Nanobody variants against a bacterial HTH arsR-type domain-containing protein

The binder, a nanobody, covers a mixed surface of helix, strand and loop on a bacterial HTH arsR-type domain-containing protein. Nonpolar side chains lie among glutamates and glutamines there, and the target's N-terminal stretch forms part of the site. All structures and effects on binding described here are inferred by computation, not observed in experiments.

Target sequence: MIKSTAQQFPLSESQIALIARALADSRRFRILIQIGDSEQALPCAEVLKVHPVSAATVSHHTKELERAGLIATLREGKYASFMIQREVLHAYARQLMQI

Starting nanobody sequence: QLQLVESGGGLVQPGGSLRLSCEASGFTFRNYAMAWYRQAPGKQRELVAFIRWDGETDYADSVKGRFTISRDNAKNTVYLQMNSLRPEDTAIYYCAKSFYIGGEYLVDYWGKGTPVTVSS

Here is the predicted structure of the unmutated complex.
Amino acid sequence: MIKSTAQQFPLSESQIALIARALADSRRFRILIQIGDSEQALPCAEVLKVHPVSAATVSHHTKELERAGLIATLREGKYASFMIQREVLHAYARQLMQI
Amino acid sequence: QLQLVESGGGLVQPGGSLRLSCEASGFTFRNYAMAWYRQAPGKQRELVAFIRWDGETDYADSVKGRFTISRDNAKNTVYLQMNSLRPEDTAIYYCAKSFYIGGEYLVDYWGKGTPVTVSS
Repeated sequence: MIKSTAQQFPLSESQIALIARALADSRRFRILIQIGDSEQALPCAEVLKVHPVSAATVSHHTKELERAGLIATLREGKYASFMIQREVLHAYARQLMQI
Repeated sequence: QLQLVESGGGLVQPGGSLRLSCEASGFTFRNYAMAWYRQAPGKQRELVAFIRWDGETDYADSVKGRFTISRDNAKNTVYLQMNSLRPEDTAIYYCAKSFYIGGEYLVDYWGKGTPVTVSS
């Protein structure tokens, strides 16, 4: 069900918590770094080359990053590529700095 | 410079149709979700429709079955097809660069809006 009223940044407390949980896993954070270092959408195959984990593990981590709004997943057929959404990460960082 | 420019609003009779367009610039459009919001006089701005970068959509209950959001990544444009319009749909319609995080919608940037009036 869609919420009917507009919300704008800053992130809510629940969104802050979700992002924090997504960032807390060291493998997932390294995957996010790799995605962020790419100027173009990073193919899932490139993630698998760098990280010694299964495709299922990469899928789990990228789904958690996407749920937290930190990445966008672009699909072309069965192939997935990932792109960082810096606006979310920057909002998270700014709000932490305000504590 | 990020811009969202809406067009296609106007006056239409009840039961009529309109197609709104929103041309985006200043960001990598295909990587982001987009949304249409509306604000009737004296009311809060409310979400109408949302579309992800991959084309998945969501709609307010009040417009389901009547409105269709779509996007053309090659033209950096998001659309809202509005059919079976009712006087209650009268509002200023805003295009938005939007995110969906933890079950909640957020707006990063609003367009200037395009007015829609549905009346006899």

Residues are numbered sequentially along each chain, not by an antibody scheme. In the starting design, binder CDR1 touches target M83, Q85 and E87, while CDR2 meets target E66, A72 and T73. CDR3 spreads over a patch that includes target F9, Q15, A68, E87 and V88, and several framework residues lie along the target's N-terminal stretch. Each round is compared with the template, meaning the best design so far.

Round 1. I101->T in CDR3 ranks lower than the starting design. Binder I101 rests against target Q15, A68 and V88, and its backbone hydrogen-bonds to Q15. With threonine, the binder cannot be placed reliably. Threonine keeps the branched shape but is shorter and carries a hydroxyl, which probably suits the nonpolar A68 and V88 poorly. The starting design remains the template.

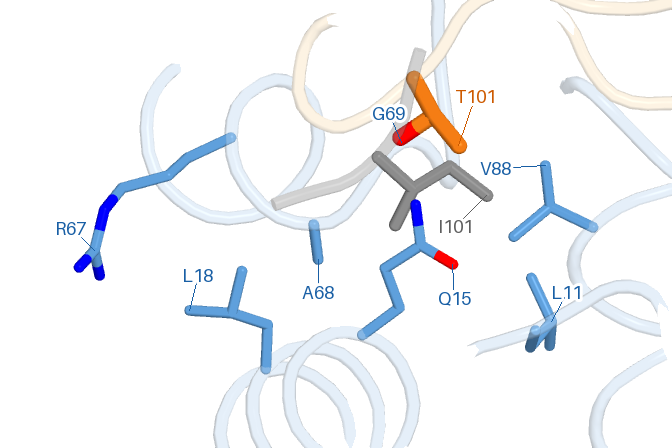
Binder I101->T, with the old side chain in gray, the new one in orange and target residues, including Q15, A68 and V88, in blue. Throughout, dashed lines are the polar contacts of just the one model drawn; the text counts only contacts that most of the models share.

Round 2. Predicted affinity is higher with K97->R in CDR3. Both side chains form a salt bridge with target E87, though arginine's broad guanidinium group may meet the carboxylate in a better geometry. The binder also shifts: its W53 now packs against target T73, and its G102 forms a backbone-to-backbone hydrogen bond with target R67. In exchange, binder Y32 leaves target Q85, and binder Y37 and R45 lose their contacts with target A6. The gain may come from this rearrangement as much as from the salt bridge. This variant becomes the template.

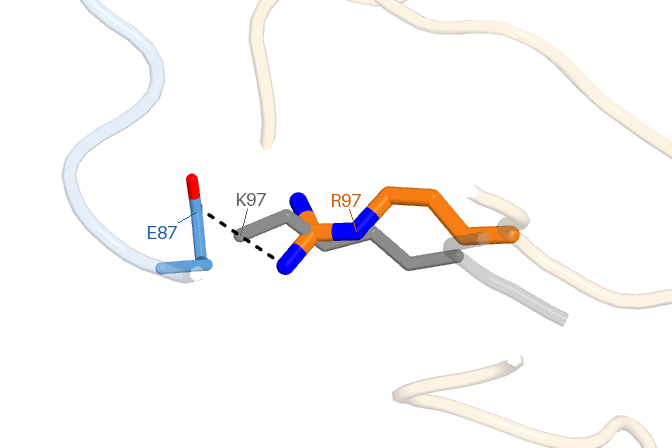
Binder K97->R beside target E87.

Round 3. F99->Y in CDR3 is predicted to be harmless, with no clear gain. Binder F99 sits among target F9, Q85, E87 and V88, and tyrosine keeps all of these except E87. The binder moves, losing the bond between its G102 and target R67. The shared six-membered ring apparently preserves enough of the packing. The template keeps F99.

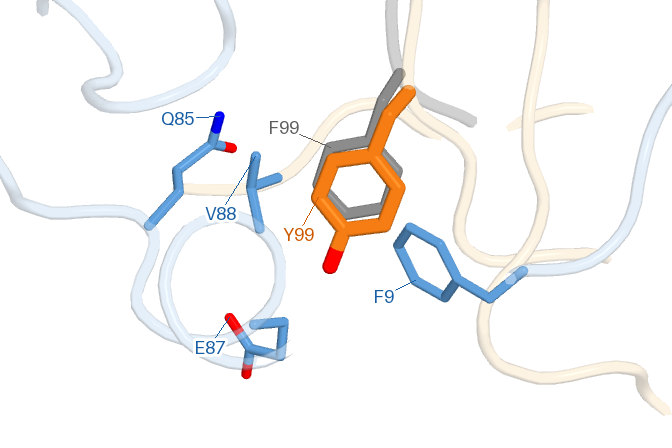
Binder F99->Y among target F9, Q85, E87 and V88.

Round 4. D108->S in CDR3 is expected to hurt. Binder D108 lies against target F9 and close to the like-charged target E87, so removing its charge might seem useful. Yet the serine variant has no dependable modelled position. Lost contact with F9 or a change in loop shape could outweigh any relief of repulsion, but the contacts do not settle this. D108 stays.

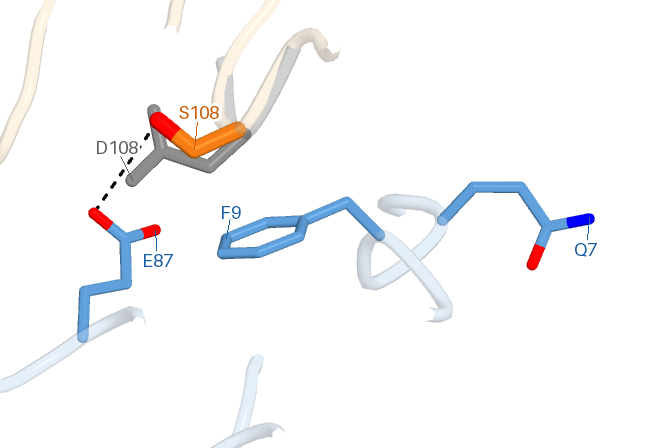
Binder D108->S with target Q7, F9 and E87.

Round 5. With F99->W, the design ranks far lower. The phenylalanine's fit against target F9, Q85, E87 and V88 gives way to an uncertain binding arrangement. Since tyrosine is tolerated here, the likely difficulty is the width of tryptophan's fused rings. The template is unchanged.

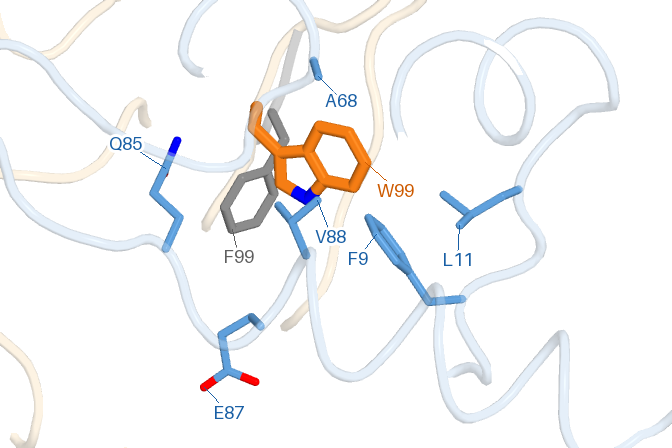
Binder F99->W with target residues including F9, Q85, E87 and V88.

Round 6. Predicted affinity is much lower after L106->E in CDR3. In the template, this leucine leans on target F9 and Q15, whereas the variant yields no trustworthy complex. A carboxylate is costly to take out of water and is probably a poor replacement for leucine beside an aromatic ring. L106 is retained.

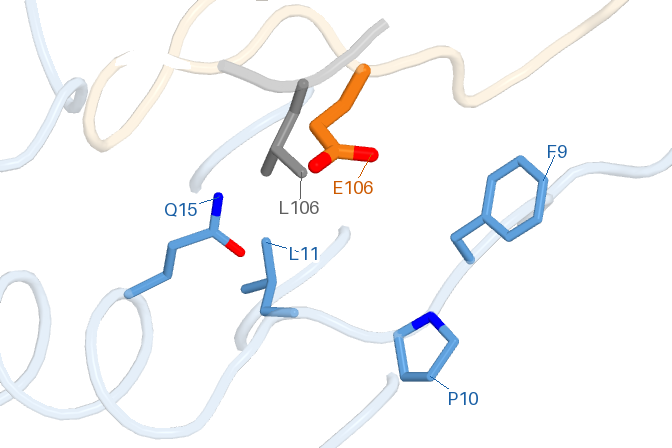
Binder L106->E near target F9, P10, L11 and Q15.

Round 7. R30->N in CDR1 leaves the ranking about the same. Arginine and asparagine each only graze target L74, which suggests that neither length nor positive charge contributes much here. The template keeps R30.

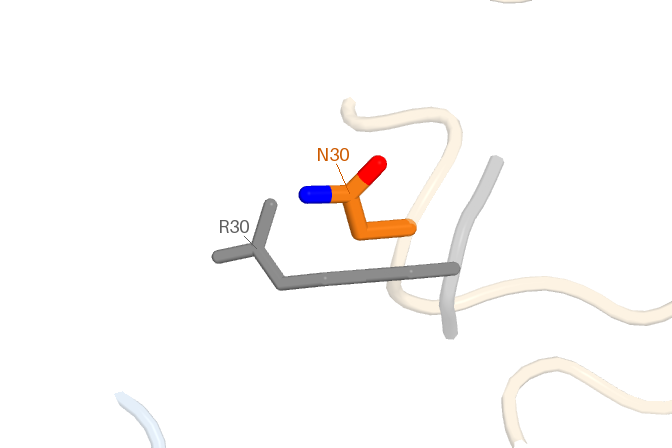
Binder R30->N, with no target residue close enough to be drawn.

Round 8. Y32->R in CDR1 is predicted to be very harmful. Binder Y32 both hydrogen-bonds to target E87 and packs against it. Arginine offers a complementary charge, but the variant's placement on the target is unresolved. E87 already pairs with binder R97, so another cation may crowd that pair while giving up the ring's packing. Y32 stays.

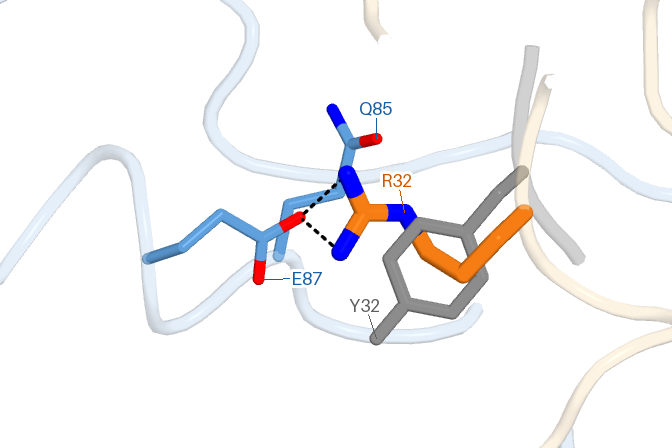
Binder Y32->R beside target Q85 and E87.

Round 9. I101->T, now made on the template carrying R97, ranks far lower. Isoleucine still contacts target Q15, A68 and V88 in this template, and threonine again leaves the binder without a reliable position. A loss in both backgrounds supports the inference that this patch disfavors a polar side chain. The substitution is dropped.

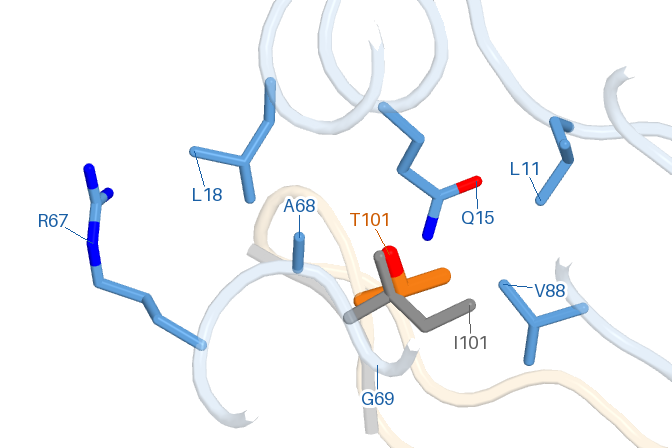
Binder I101->T, laid onto the template's pose, with target residues including Q15, A68 and V88.

Round 10. F99->M is expected to hurt considerably. No well-defined complex replaces the one in which the phenylalanine meets target F9, Q85, E87 and V88. Methionine is nonpolar but flexible and lacks a flat face, so hydrophobicity alone seems insufficient. Together with the tyrosine and tryptophan variants, this points to a site suited to a single aromatic ring. F99 is retained.

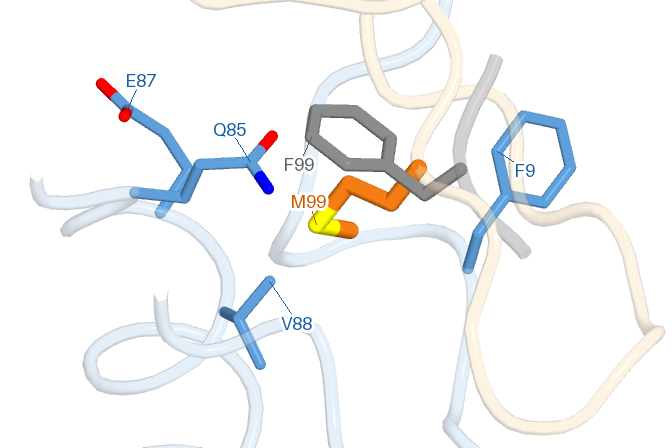
Binder F99->M among target F9, Q85, E87 and V88.

Round 11. Predicted affinity is essentially unchanged by I101->V. Valine keeps the backbone hydrogen bond to target Q15 and the packing against Q15 and V88, but no longer reaches A68. Elsewhere, binder W53 stops packing against target T73. Valine and threonine are nearly the same shape, so threonine's penalty probably comes from its hydroxyl more than its size. The template keeps I101.

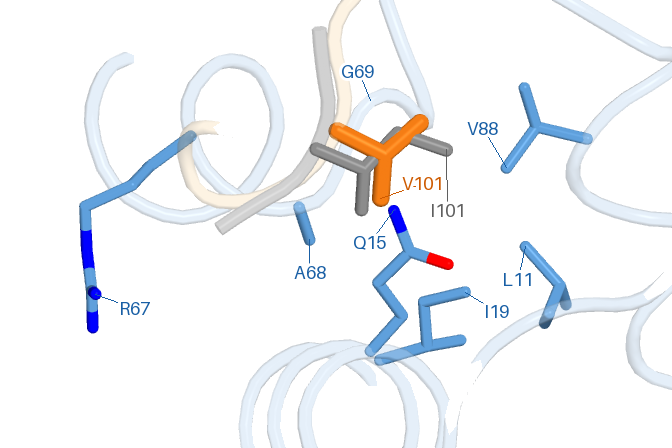
Binder I101->V with target residues including L11, Q15, A68 and V88.

Round 12. I101->Q ranks much lower than the template. Where isoleucine nestles against target Q15, A68 and V88, glutamine brings a longer chain ending in a polar amide, and the modelled interface becomes uncertain. This fits the threonine and valine results, which suggest a need for a compact, nonpolar side chain. I101 stays.

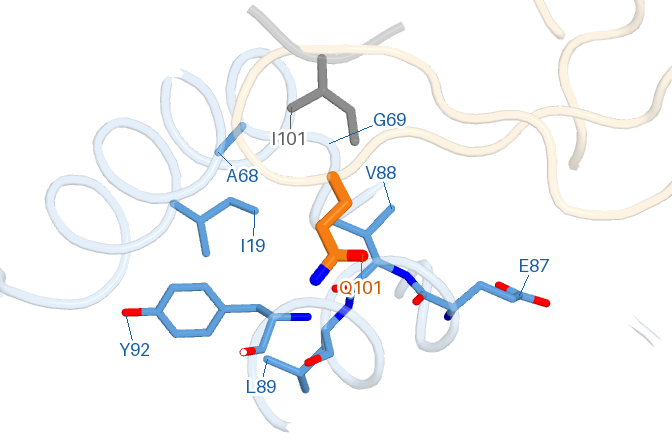
Binder I101->Q, laid onto the template's pose, with target residues including I19, A68, V88 and Y92.

Round 13. R52->Y in CDR2 is predicted to be strongly harmful. Binder R52 forms a salt bridge with target E66, which a neutral tyrosine cannot reproduce, and the variant finds no convincing position on the target. The charge pair is probably an important anchor, although a poor fit of the ring could also contribute. R52 is retained.

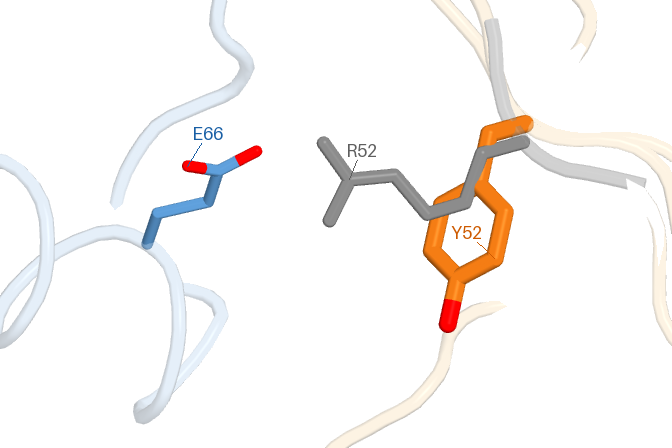
Binder R52->Y beside target E66.

Round 14. Y109->T in CDR3 ranks about level with the template. The tyrosine only brushes target S4, T5 and A6, and threonine makes no lasting contact with the target. Binder W53 also loses its packing against target T73, at no evident cost. The template is unchanged.

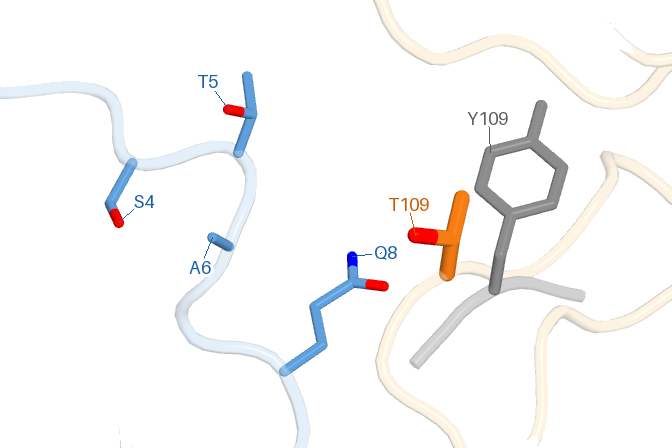
Binder Y109->T near target S4, T5, A6 and Q8.

Round 15. Y109->F is expected neither to help nor to hurt. Without the hydroxyl, the faint contact with target S4, T5 and A6 gives way to no consistent contact, so that group seems to add little. The substitution is not carried forward.

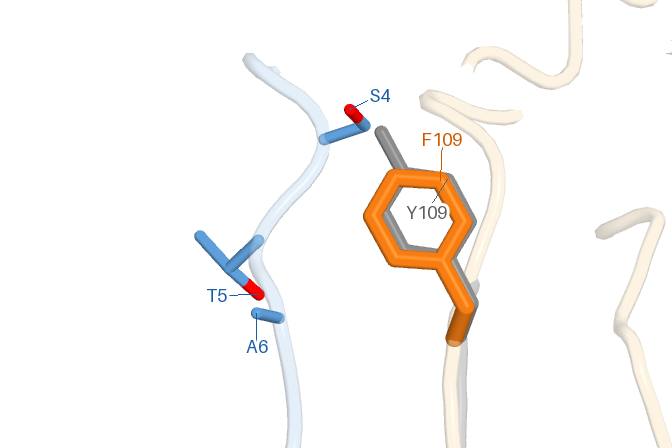
Binder Y109->F near target S4, T5 and A6.

Round 16. With Y109->A, predicted affinity stays about the same. Alanine removes the whole ring and, of the tyrosine's marginal contacts, keeps only a light touch on target S4. Bulk appears unnecessary here. The template keeps Y109.

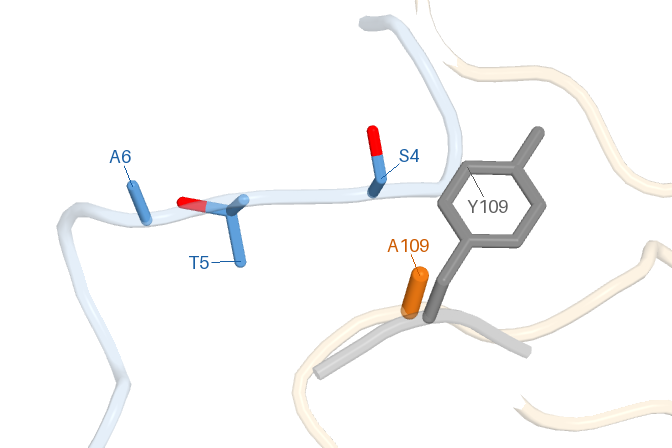
Binder Y109->A with target S4, T5 and A6.

Round 17. Y109->S is predicted to be neutral. Serine has no stable partner on the target, where tyrosine skims S4, T5 and A6. Aromatic, small and polar residues all rank alike, as expected of a position at the rim of the interface. The template stays as it is.

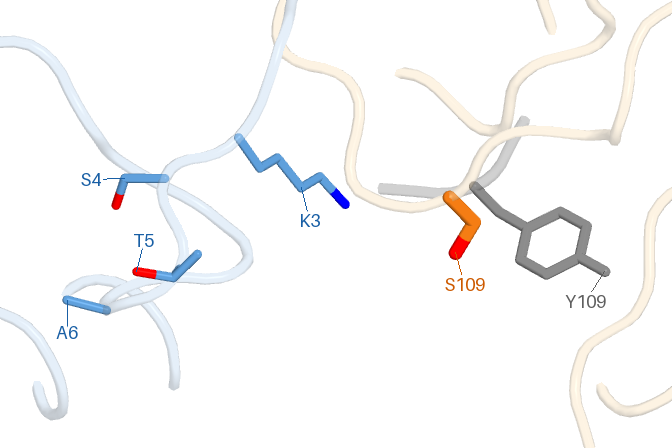
Binder Y109->S near target K3, S4, T5 and A6.

Round 18. W53->Y in CDR2 ranks far higher. The tryptophan lies along target strand residues A72, T73 and L74 and hydrogen-bonds to the T73 backbone. Tyrosine keeps that packing but bonds instead to target E66, the partner of binder R52. A phenolic hydroxyl is a good donor to a carboxylate, so the gain plausibly comes from engaging E66 more fully while still covering the strand. This variant, with Y53 and R97, becomes the template.

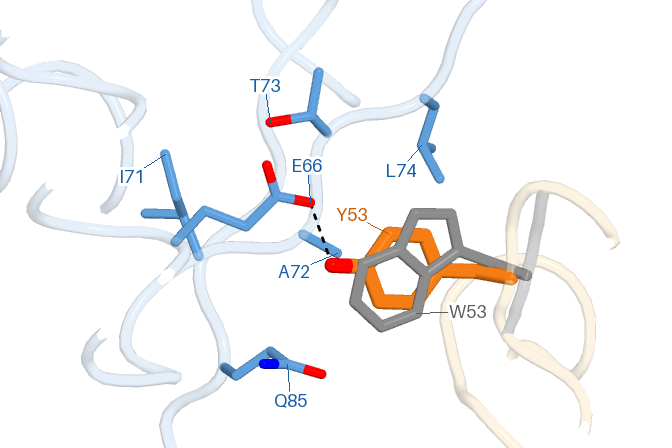
Binder W53->Y with target residues including E66, A72, T73 and L74.

Round 19. N31->A in CDR1 is predicted to be helpful. Alanine keeps the asparagine's contact with target M83, and its backbone gains a hydrogen bond to target Q85. New packing appears between binder T28 and target M83, binder R30 and target L74, and binder Y53 and target E66, while binder E104 loses its hydrogen bond to target Q15. The smaller side chain may let CDR1 settle closer to the surface. The substitution is carried forward.

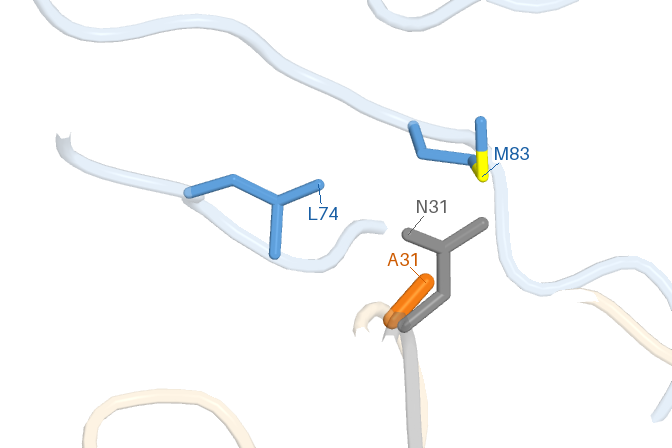
Binder N31->A beside target L74 and M83.

The best design overall carries N31->A/W53->Y/K97->R. It ranks far higher than the starting design, and its interface is predicted with confidence.

Final nanobody sequence: QLQLVESGGGLVQPGGSLRLSCEASGFTFRAYAMAWYRQAPGKQRELVAFIRYDGETDYADSVKGRFTISRDNAKNTVYLQMNSLRPEDTAIYYCARSFYIGGEYLVDYWGKGTPVTVSS

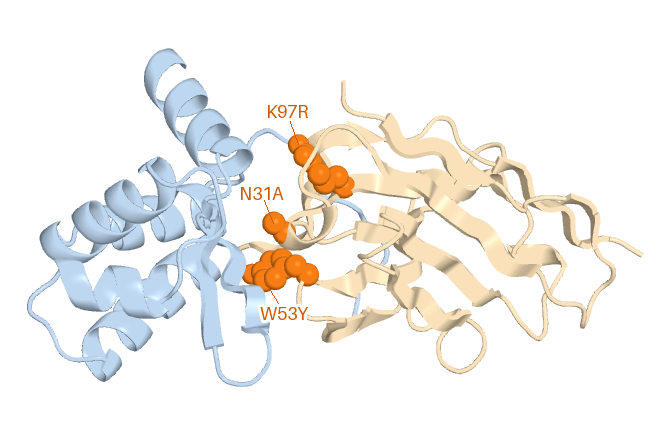
The whole final complex, with the target in pale blue, the binder in pale orange and the side chains that differ from the start as orange spheres.

Against this target, the predictions favor closely fitted nonpolar side chains in CDR3. Binder position 99 suits a single aromatic ring, phenylalanine or tyrosine, against target F9, Q85 and V88. Position 101 suits isoleucine or valine against target Q15 and V88, and position 106 favors leucine over glutamate beside target F9.

They also favor giving each of the target glutamates E66 and E87 an arginine for a salt bridge and a tyrosine for hydrogen bonding and packing. Binder R52 and Y53 serve E66, while binder R97 and Y32 serve E87. Near target M83, a small alanine is preferred to asparagine at binder position 31. Position 109 accepts every replacement tried, and position 30 takes asparagine about as well as arginine.

The binder changes predicted to cost most are polar side chains at 101, tryptophan or methionine at 99, glutamate at 106, arginine at 32 and tyrosine at 52. Charge alone is a poor guide around target E87, since adding a positive charge with Y32->R and removing a negative one with D108->S both lower predicted affinity.